# Shaping a nanobody against a LAGLIDADG homing endonuclease domain

The target was a homing endonuclease LAGLIDADG domain-containing protein from Mycobacteriaceae, possibly a single domain of it: MKEATEDFVRGLIHSDGCRVVANDRGVKSIRYHFTNHSEDILNLFTAALDWLGIPWTRSTKYVVSIYRKAATARLDEFIGPKV

The starting binder was a 126-residue nanobody: QVQLVESGGGSVQAGGSLRLSCAASGNVRSIVMVGWFRQAPGKEREGVAALMIAIGNTYYADSVKGRFTVSLDNAKNTVYLQMNSLKPEDTALYYCAAIEWLKGSSYQRGGRFKYWGQGTQVTVSA

The two are predicted to dock like this:
């Protein structure tokens, strides 16, 4: 199901985000990171995630990260290539 | 702190209209987004409509697109949900909820709305 919120999140991740395969002692996991120096942009991004029910962590001043397996799987459903 | 109070619920016949209000008080300038959610008996709470305050973007569940409109009255610190062409499946307890602006670099977790009203009942009879 496509939503305008998903389009908004996809646009931000394609602009300033990345999808990473992390390897922790042979256990692979998917992570998304969104980096922006604007508090406004970070808050709009996290508000959209909250609306979608996607858990996130503000891991640093400029970075929002999504680590949980169900959350990254949900993002994978609509983000697509160019992350 | 932000407080939210819903009003405007009631009973209507199918095809009717209602307008819900979400009056915000407290630190209202810190609100990034207001969302409307609903929960019918025996079902999980679902998002219905949302408004990003600063940029005016609106979002709607597919089940209500074209029938519901969310709007803001800045002077009254109130967000409205105009519900038209109501159907029996719209019967639910309706909540408004808000996300607060977070500033600074402190470690934070999210994924859910922080502030919630107590809800207002909407009942649509066939």
């Amino acid at each position: 199901m496509k939503e305008a919120t998903e389009d908004f999140v996809r646009g931000l991740i394609h602009s300033d985000g990345c999808r990473v395969v992390a390897n922790d002692r042979g256990v692979k996991s998917i992570r998304y990171h969104f980096t922006n120096h604007s508090e406004d942009i970070l808050n709009l991004f996290t508000a959209a995630l909250d609306w979608l029910g996607i858990p996130w962590t503000r891991s640093t001043k400029y970075v929002v990260s999504i680590y949980r397996k169900a959350a990254t799987a949900r993002l994978d459903e609509f983000i697509g290539p160019k992350v | 702190q932000v407080q939210l109070v819903e009003s405007g619920g009631g009973s209507v016949q199918a095809g009717g209209s209602l307008r819900l209000s979400c009056a915000a008080s407290g630190n209202v300038r810190s609100i990034v987004m207001v969302g409307w959610f609903r929960q019918a008996p025996g079902k999980e709470r679902e998002g219905v409509a949302a408004l990003m305050i600063a940029i005016g973007n609106t979002y709607y569940a597919d089940s209500v697109k074209g029938r519901f409109t969310v709007s803001l009255d800045n002077a009254k610190n109130t967000v409205y949900l105009q519900m038209n062409s109501l159907k029996p499946e719209d019967t639910a307890l309706y909540y408004c909820a808000a996300i607060e602006w977070l500033k600074g670099s402190s470690y934070q977790r999210g994924g859910r709305f922080k502030y919630w009203g107590q809800g207002t009942q909407v009942t649509v009879s066939a």

The site was mostly helical. The binder's M33, F37, A50, Y59 and F113 surrounded target W51, while its M52 and I55 covered target F8 and L44. Its CDR3 loop made backbone hydrogen bonds to target N43, D50, W56 and R58.

All structures and binding outcomes here were predicted by a model, not measured. Numbering is sequential along each chain and follows no antibody scheme. Each candidate changed binder residues in the working design, the best so far, and was compared with it.

## 1. L102I and G111F

L102I with G111F was predicted to be very harmful. These CDR3 positions had made backbone hydrogen bonds to target N43 and D50, respectively, and the candidate could not be placed reliably. A ring replacing glycine may have crowded the loop against the helix.

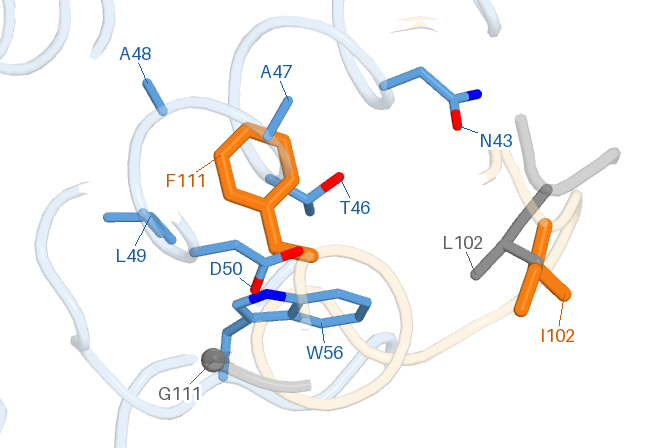
G111F and L102I overlaid on the earlier pose near target N43, D50 and W56, with old side chains gray, new ones orange and target residues blue. The close-ups each come from a single predicted structure, whose polar contacts are dashed; the text follows the consensus of the predictions, so the two can differ.

## 2. A50L and S105Y

A50L and S105Y brought a large predicted loss. Binder A50 in CDR2 had rested against target W51, while S105 in CDR3 only grazed target K61. No dependable pose emerged, but leucine may have been too large for the space beside the tryptophan.

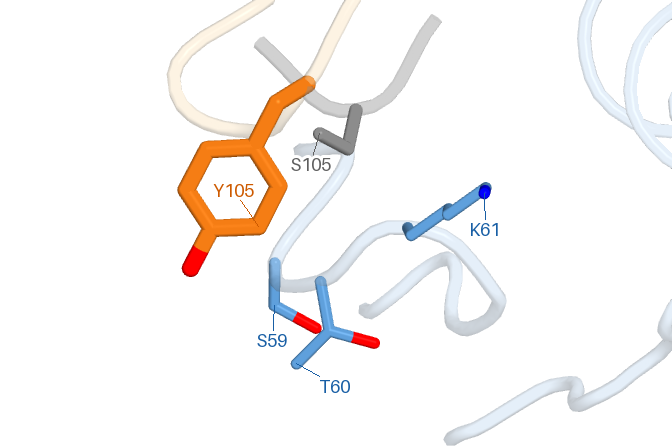
S105Y beside target S59, T60 and K61.

## 3. Q108W and G110R

With Q108W and G110R, predicted affinity was much lower. These CDR3 residues had paired backbone to backbone with target R58 and W56, respectively. Bulkier side chains could have disturbed that pairing, although the new arrangement was too uncertain to tell.

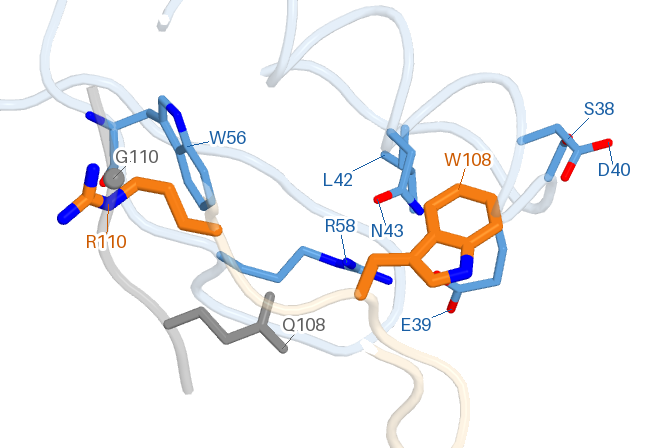
G110R and Q108W overlaid on the earlier pose near target N43, W56 and R58.

## 4. E100D and L102N

E100D plus L102N was predicted to be strongly deleterious. In CDR3, E100 had brushed target N43, and the L102 backbone had bonded to it. Asparagine could in principle keep that bond, so the old contacts did not explain the loss, and no trustworthy pose was available.

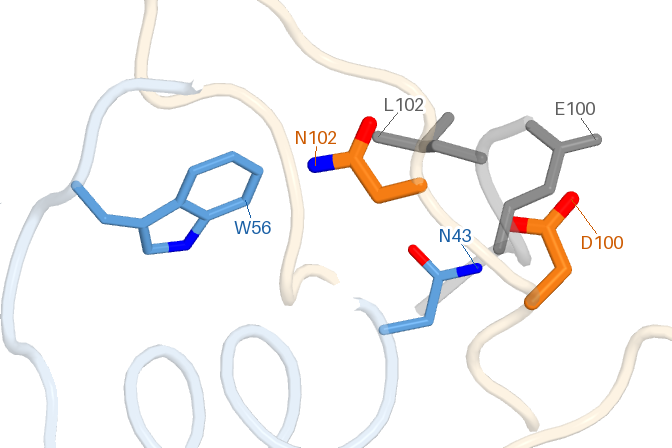
L102N and E100D near target N43 and W56.

## 5. V32L and R109A

V32L and R109A gave a predicted gain. In CDR1, leucine kept valine's contact with target N43 and also reached target A47. In CDR3, A109 skimmed target W56 and T57 as arginine had. Elsewhere, binder Y60 met target M1 and binder L102 met target W56, while binder M52 left target F8 and A48.

The longer leucine plausibly covered the helix better, though neither change was tested alone. Both entered the working design.

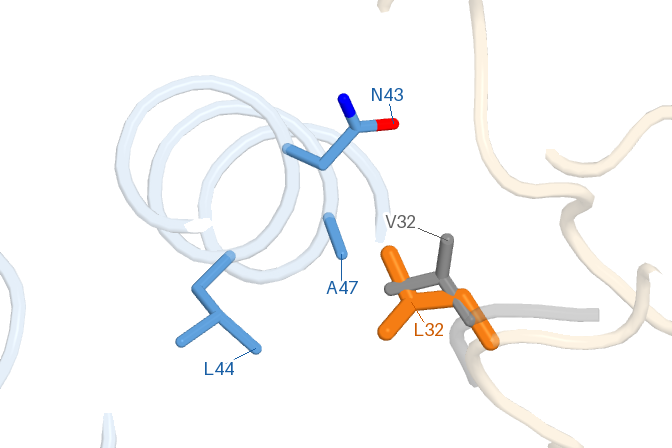
V32L beside target N43, L44 and A47.

## 6. G110R and G111D

G110R with G111D was predicted to be harmful. The CDR3 glycines had made backbone hydrogen bonds to target W56 and D50, whereas neither replacement held a stable contact. Binder Y107 also left target T57, and binder Q108 left target W56, suggesting that the charged pair displaced the loop.

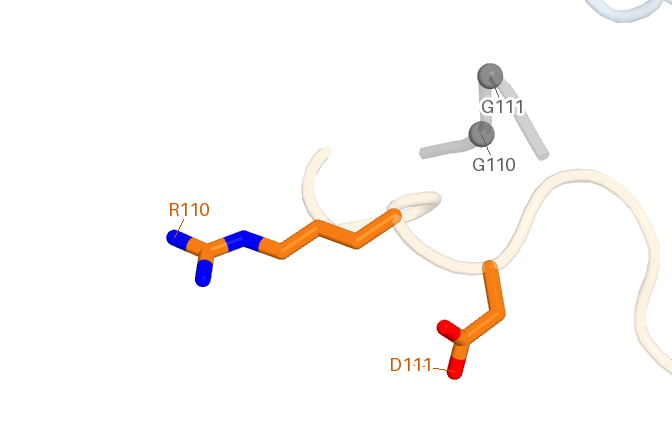
G111D and G110R, with the old binder overlaid on the new pose and no target residue close enough to draw.

## 7. W101S and Q108Y

W101S and Q108Y lowered predicted affinity sharply. In CDR3, W101 had covered target D40 and N43, while Q108 lay against target W56 and hydrogen-bonded to target R58. The candidate's placement was unresolved. Serine offers little of tryptophan's surface, and tyrosine may not reproduce glutamine's bonding geometry.

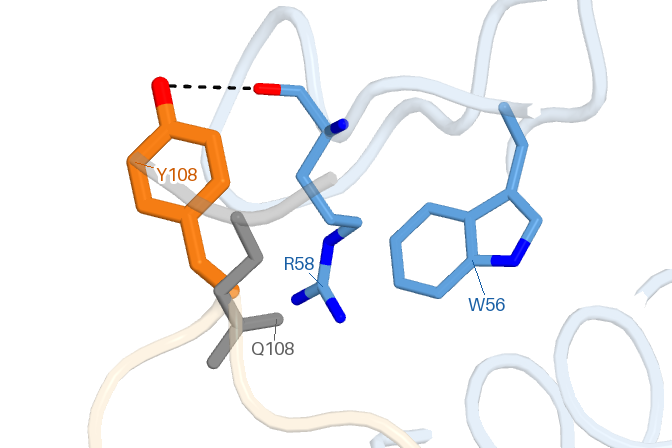
Q108Y beside target W56 and R58.

## 8. W101K and G110N

For W101K with G110N, the predicted loss was large. The changes removed the ring lying over target D40 and N43 and altered the residue paired with target W56, leaving no credible pose. Lysine might seem suited to target D40, but any charge attraction was evidently insufficient in this pair.

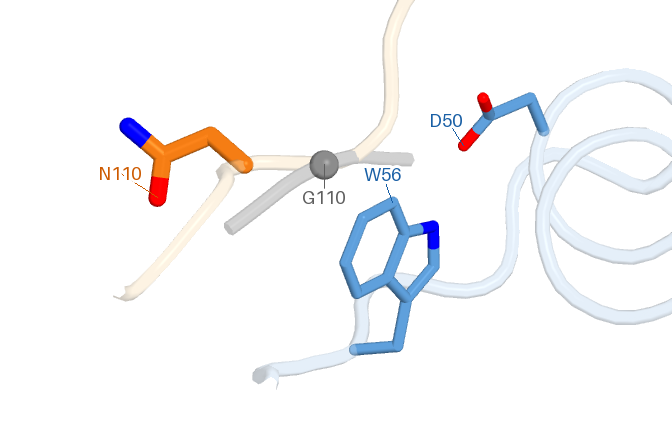
G110N near target D50 and W56.

## 9. W101F and F113L

W101F and F113L were predicted to be very harmful together. These CDR3 aromatics had covered separate target patches, D40 with N43 and D50 with W51. The binding geometry became uncertain even though both replacements were hydrophobic, suggesting that size or shape mattered at one or both positions.

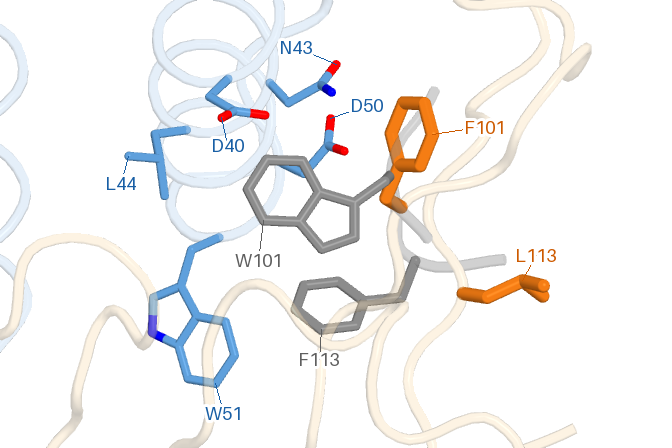
W101F and F113L with target D40, N43, D50 and W51.

## 10. I55L and Y59N

After I55L and Y59N, predicted affinity was far lower. In CDR2, I55 had touched target L44, and Y59 had lain against target M1, T5 and W51. With no reliable pose, it was unclear whether the altered branching or the new amide was responsible.

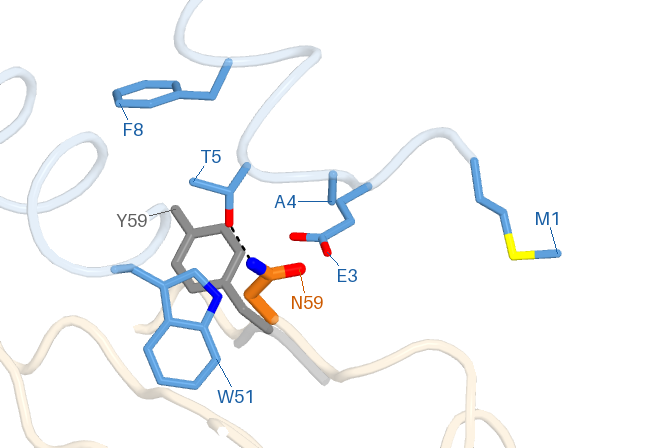
Y59N near target M1, A4, T5 and W51.

## 11. G111F and F113Y

G111F with F113Y was predicted to be highly deleterious. The binder's G111 backbone had bonded to target D50, and its F113 had leaned on target D50 and W51. The complex could not be modelled convincingly. Crowding at 111 was again plausible, though the added hydroxyl at 113 could have contributed.

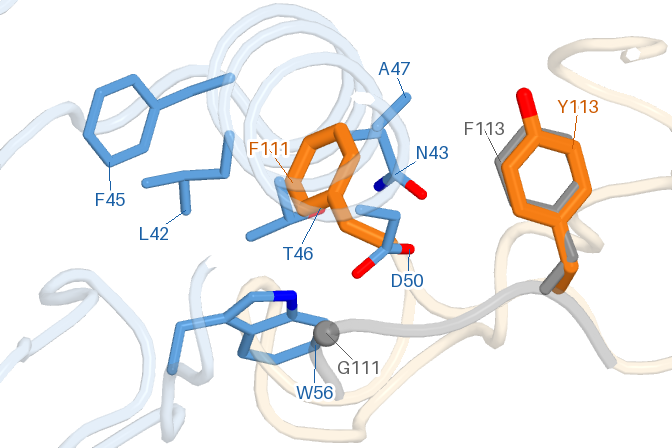
G111F and F113Y overlaid on the earlier pose near target T46, D50 and W56.

## 12. L32M and G111Y

L32M and G111Y produced a large predicted loss. Binder L32 had covered target N43 and A47, and binder G111 had bonded to target D50. No clear pose remained. Since methionine resembles leucine, suspicion fell mainly on the ring replacing glycine.

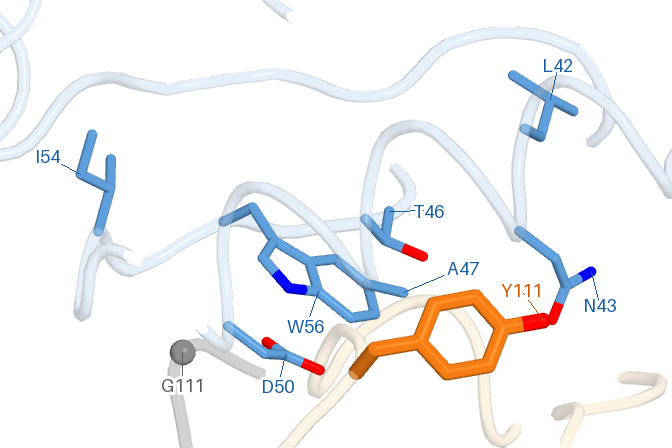
G111Y overlaid on the earlier pose near target T46, D50 and W56.

## 13. M33I and Y59L

Pairing M33I with Y59L left predicted affinity much lower. Both original residues had bordered target W51, with M33 in CDR1 also touching target A47. The new pose was uncertain, but branched aliphatic side chains may have fitted poorly around the tryptophan.

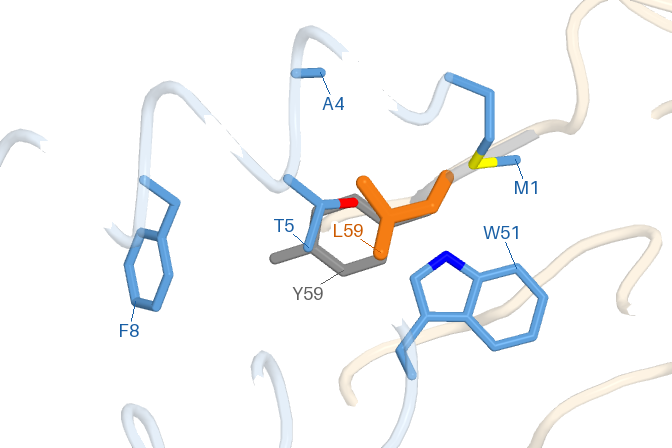
Y59L overlaid on the earlier pose near target M1, T5 and W51.

## 14. G35N and Q108E

G35N plus Q108E was predicted to be severely harmful. G35 in CDR1 had sat at the edge of target W51, where a side chain might lack room. Binder Q108 had bonded to target R58, yet offering that arginine an opposite charge yielded no convincing complex.

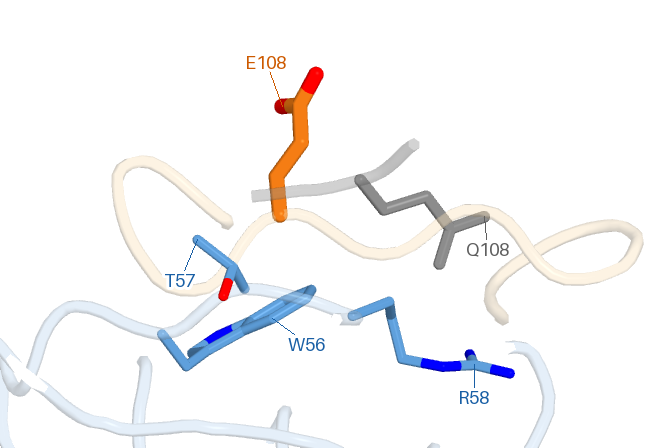
Q108E overlaid on the earlier pose beside target W56, T57 and R58.

## 15. I99Y and Q108L

I99Y and Q108L led to a large predicted loss. In CDR3, Y99 kept isoleucine's contacts with target A47 and D50 and added a hydrogen bond to the latter. However, binder L108 lost glutamine's hold on target W56 and R58, and binder M33 left target W51. The new bond apparently could not offset those losses.

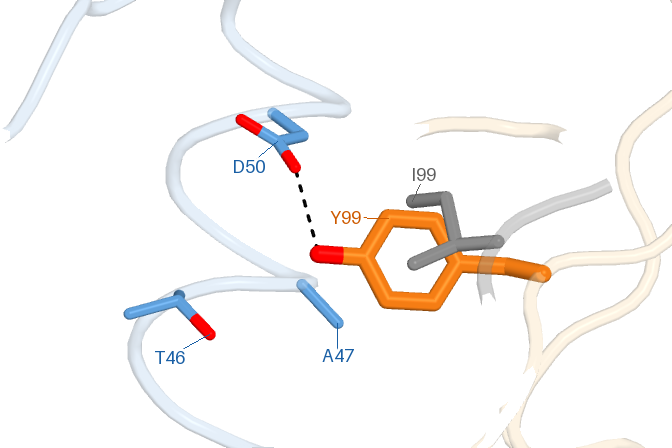
I99Y beside target T46, A47 and D50.

## 16. Y59D and G110N

Y59D with G110N was predicted to be beneficial. Where tyrosine had rested against target M1, T5 and W51, binder D59 nestled against target K2, A4 and T5. It hydrogen-bonded to the target's A4 and T5 backbone and its T5 and W51 side chains. A carboxylate suits the start of a helix, where backbone NH groups lack partners, and this may explain the gain.

Binder N110 only brushed target P55 and W56, without glycine's backbone bond. Its presence here suggested that W101K had been the greater problem in candidate 8. Both changes joined the working design.

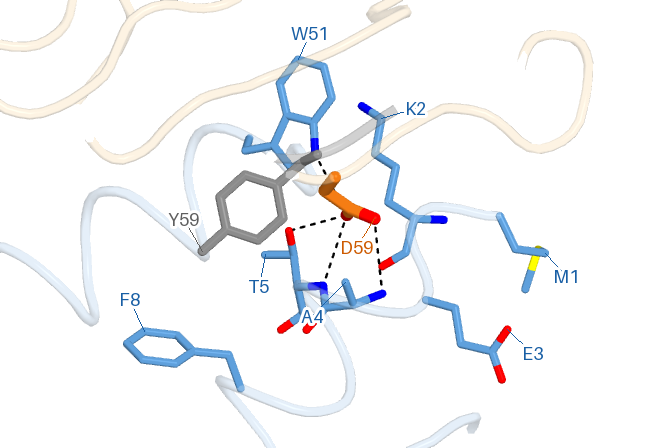
Y59D among target K2, E3, A4, T5 and W51.

## 17. N57Q and T58S

With N57Q and T58S, predicted affinity was higher. In CDR2, N57 had grazed target F8, whereas the longer glutamine settled against target A4. Binder position 58 stayed at the margin of that alanine.

Farther away, binder G104 and Y107 gained hydrogen bonds to target E39, while binder I99 left target D50, so the benefit may partly reflect a shift of the whole binder. Both changes were carried forward.

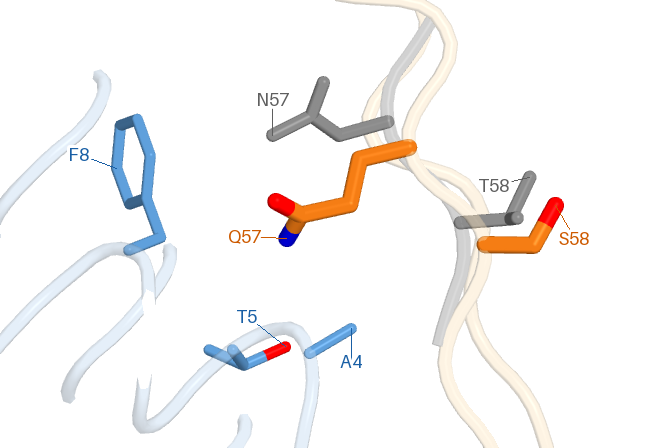
N57Q and T58S near target A4, T5 and F8.

## 18. L32W and Y107Q

L32W and Y107Q were predicted to be strongly deleterious. Binder W32 touched target D40, N43 and L44 but gave up leucine's contact with target A47. In CDR3, Y107 had hydrogen-bonded to target E39, N43 and R58 and lain against target W56, whereas glutamine merely skimmed target R58. Losing that bridge between helix and strand was probably costly.

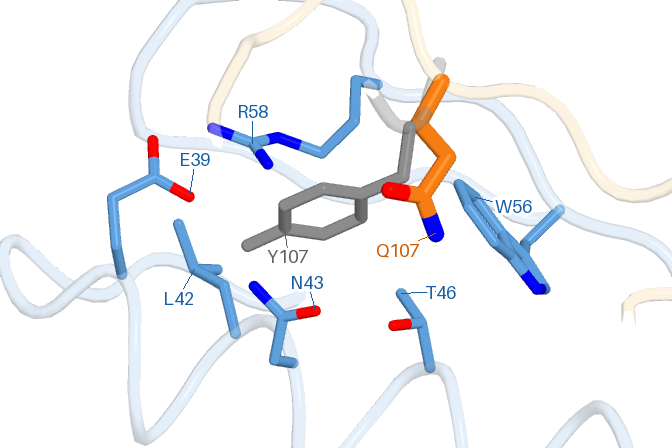
Y107Q near target E39, N43, W56 and R58.

## 19. M33W and Q57I

M33W with Q57I gave a large predicted loss. Binder W33 kept methionine's contacts with target A47 and W51 and added target T5 and A48, while binder position 57 traded target A4 for F8. However, the binder's L32 left target A47, its M52 left target A48, and its Y107 lost the bond to target E39. The bulky ring may have displaced its neighbours.

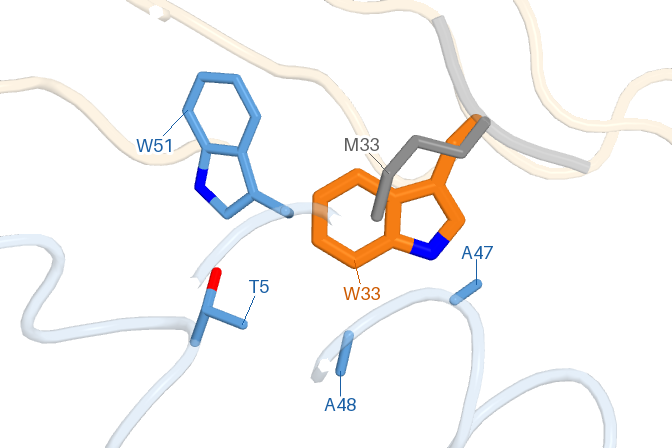
M33W beside target T5, A47, A48 and W51.

## The final design

Candidate 17 was the best overall, carrying V32L, N57Q, T58S, Y59D, R109A and G110N. Its predicted affinity was far higher than the starting design's, and its interface was modelled with confidence.

Final sequence: QVQLVESGGGSVQAGGSLRLSCAASGNVRSILMVGWFRQAPGKEREGVAALMIAIGQSDYADSVKGRFTVSLDNAKNTVYLQMNSLKPEDTALYYCAAIEWLKGSSYQANGRFKYWGQGTQVTVSA

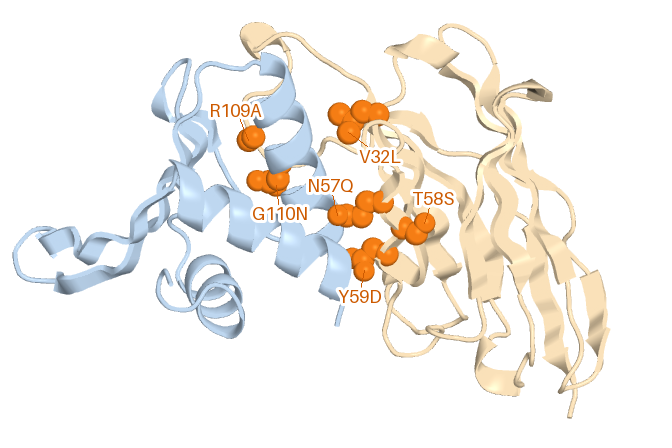
The final complex, with the target pale blue, the binder pale orange and side chains that differ from the start as orange spheres.

## What this target wants from a binder

Because changes came in pairs, preferences at single positions are inferences. At the centre, the predictions favored a closely fitted hydrophobic surface: binder M33, F37, A50 and F113 around target W51, binder L32 and I99 on target A47, and binder M52 and I55 on target F8.

At the target's N-terminus, they favored a short, charged hydrogen-bond acceptor, binder D59, with binder Q57 alongside. From the framework, D62 touched target M1 and K65 formed a salt bridge with target E3.

In CDR3, they favored large aromatics, with W101 over target D40, N43 and L44, and Y107 linking target E39 to R58. The loop's backbone was bonded through Q108 to target R58, through N110 to target W56 in the final model, and through G111 and R112 to target D50. The polar side chain of binder R112 also bonded to target N43 and T46.

The predictions argued against replacing binder G111, Q108 or W101, since every such candidate fared worse. With less evidence, they also discouraged replacing binder L102, Y107 or F113, or adding bulk beyond its L32, M33 and A50. Extra local contacts brought no predicted gain when the CDR3 anchors loosened.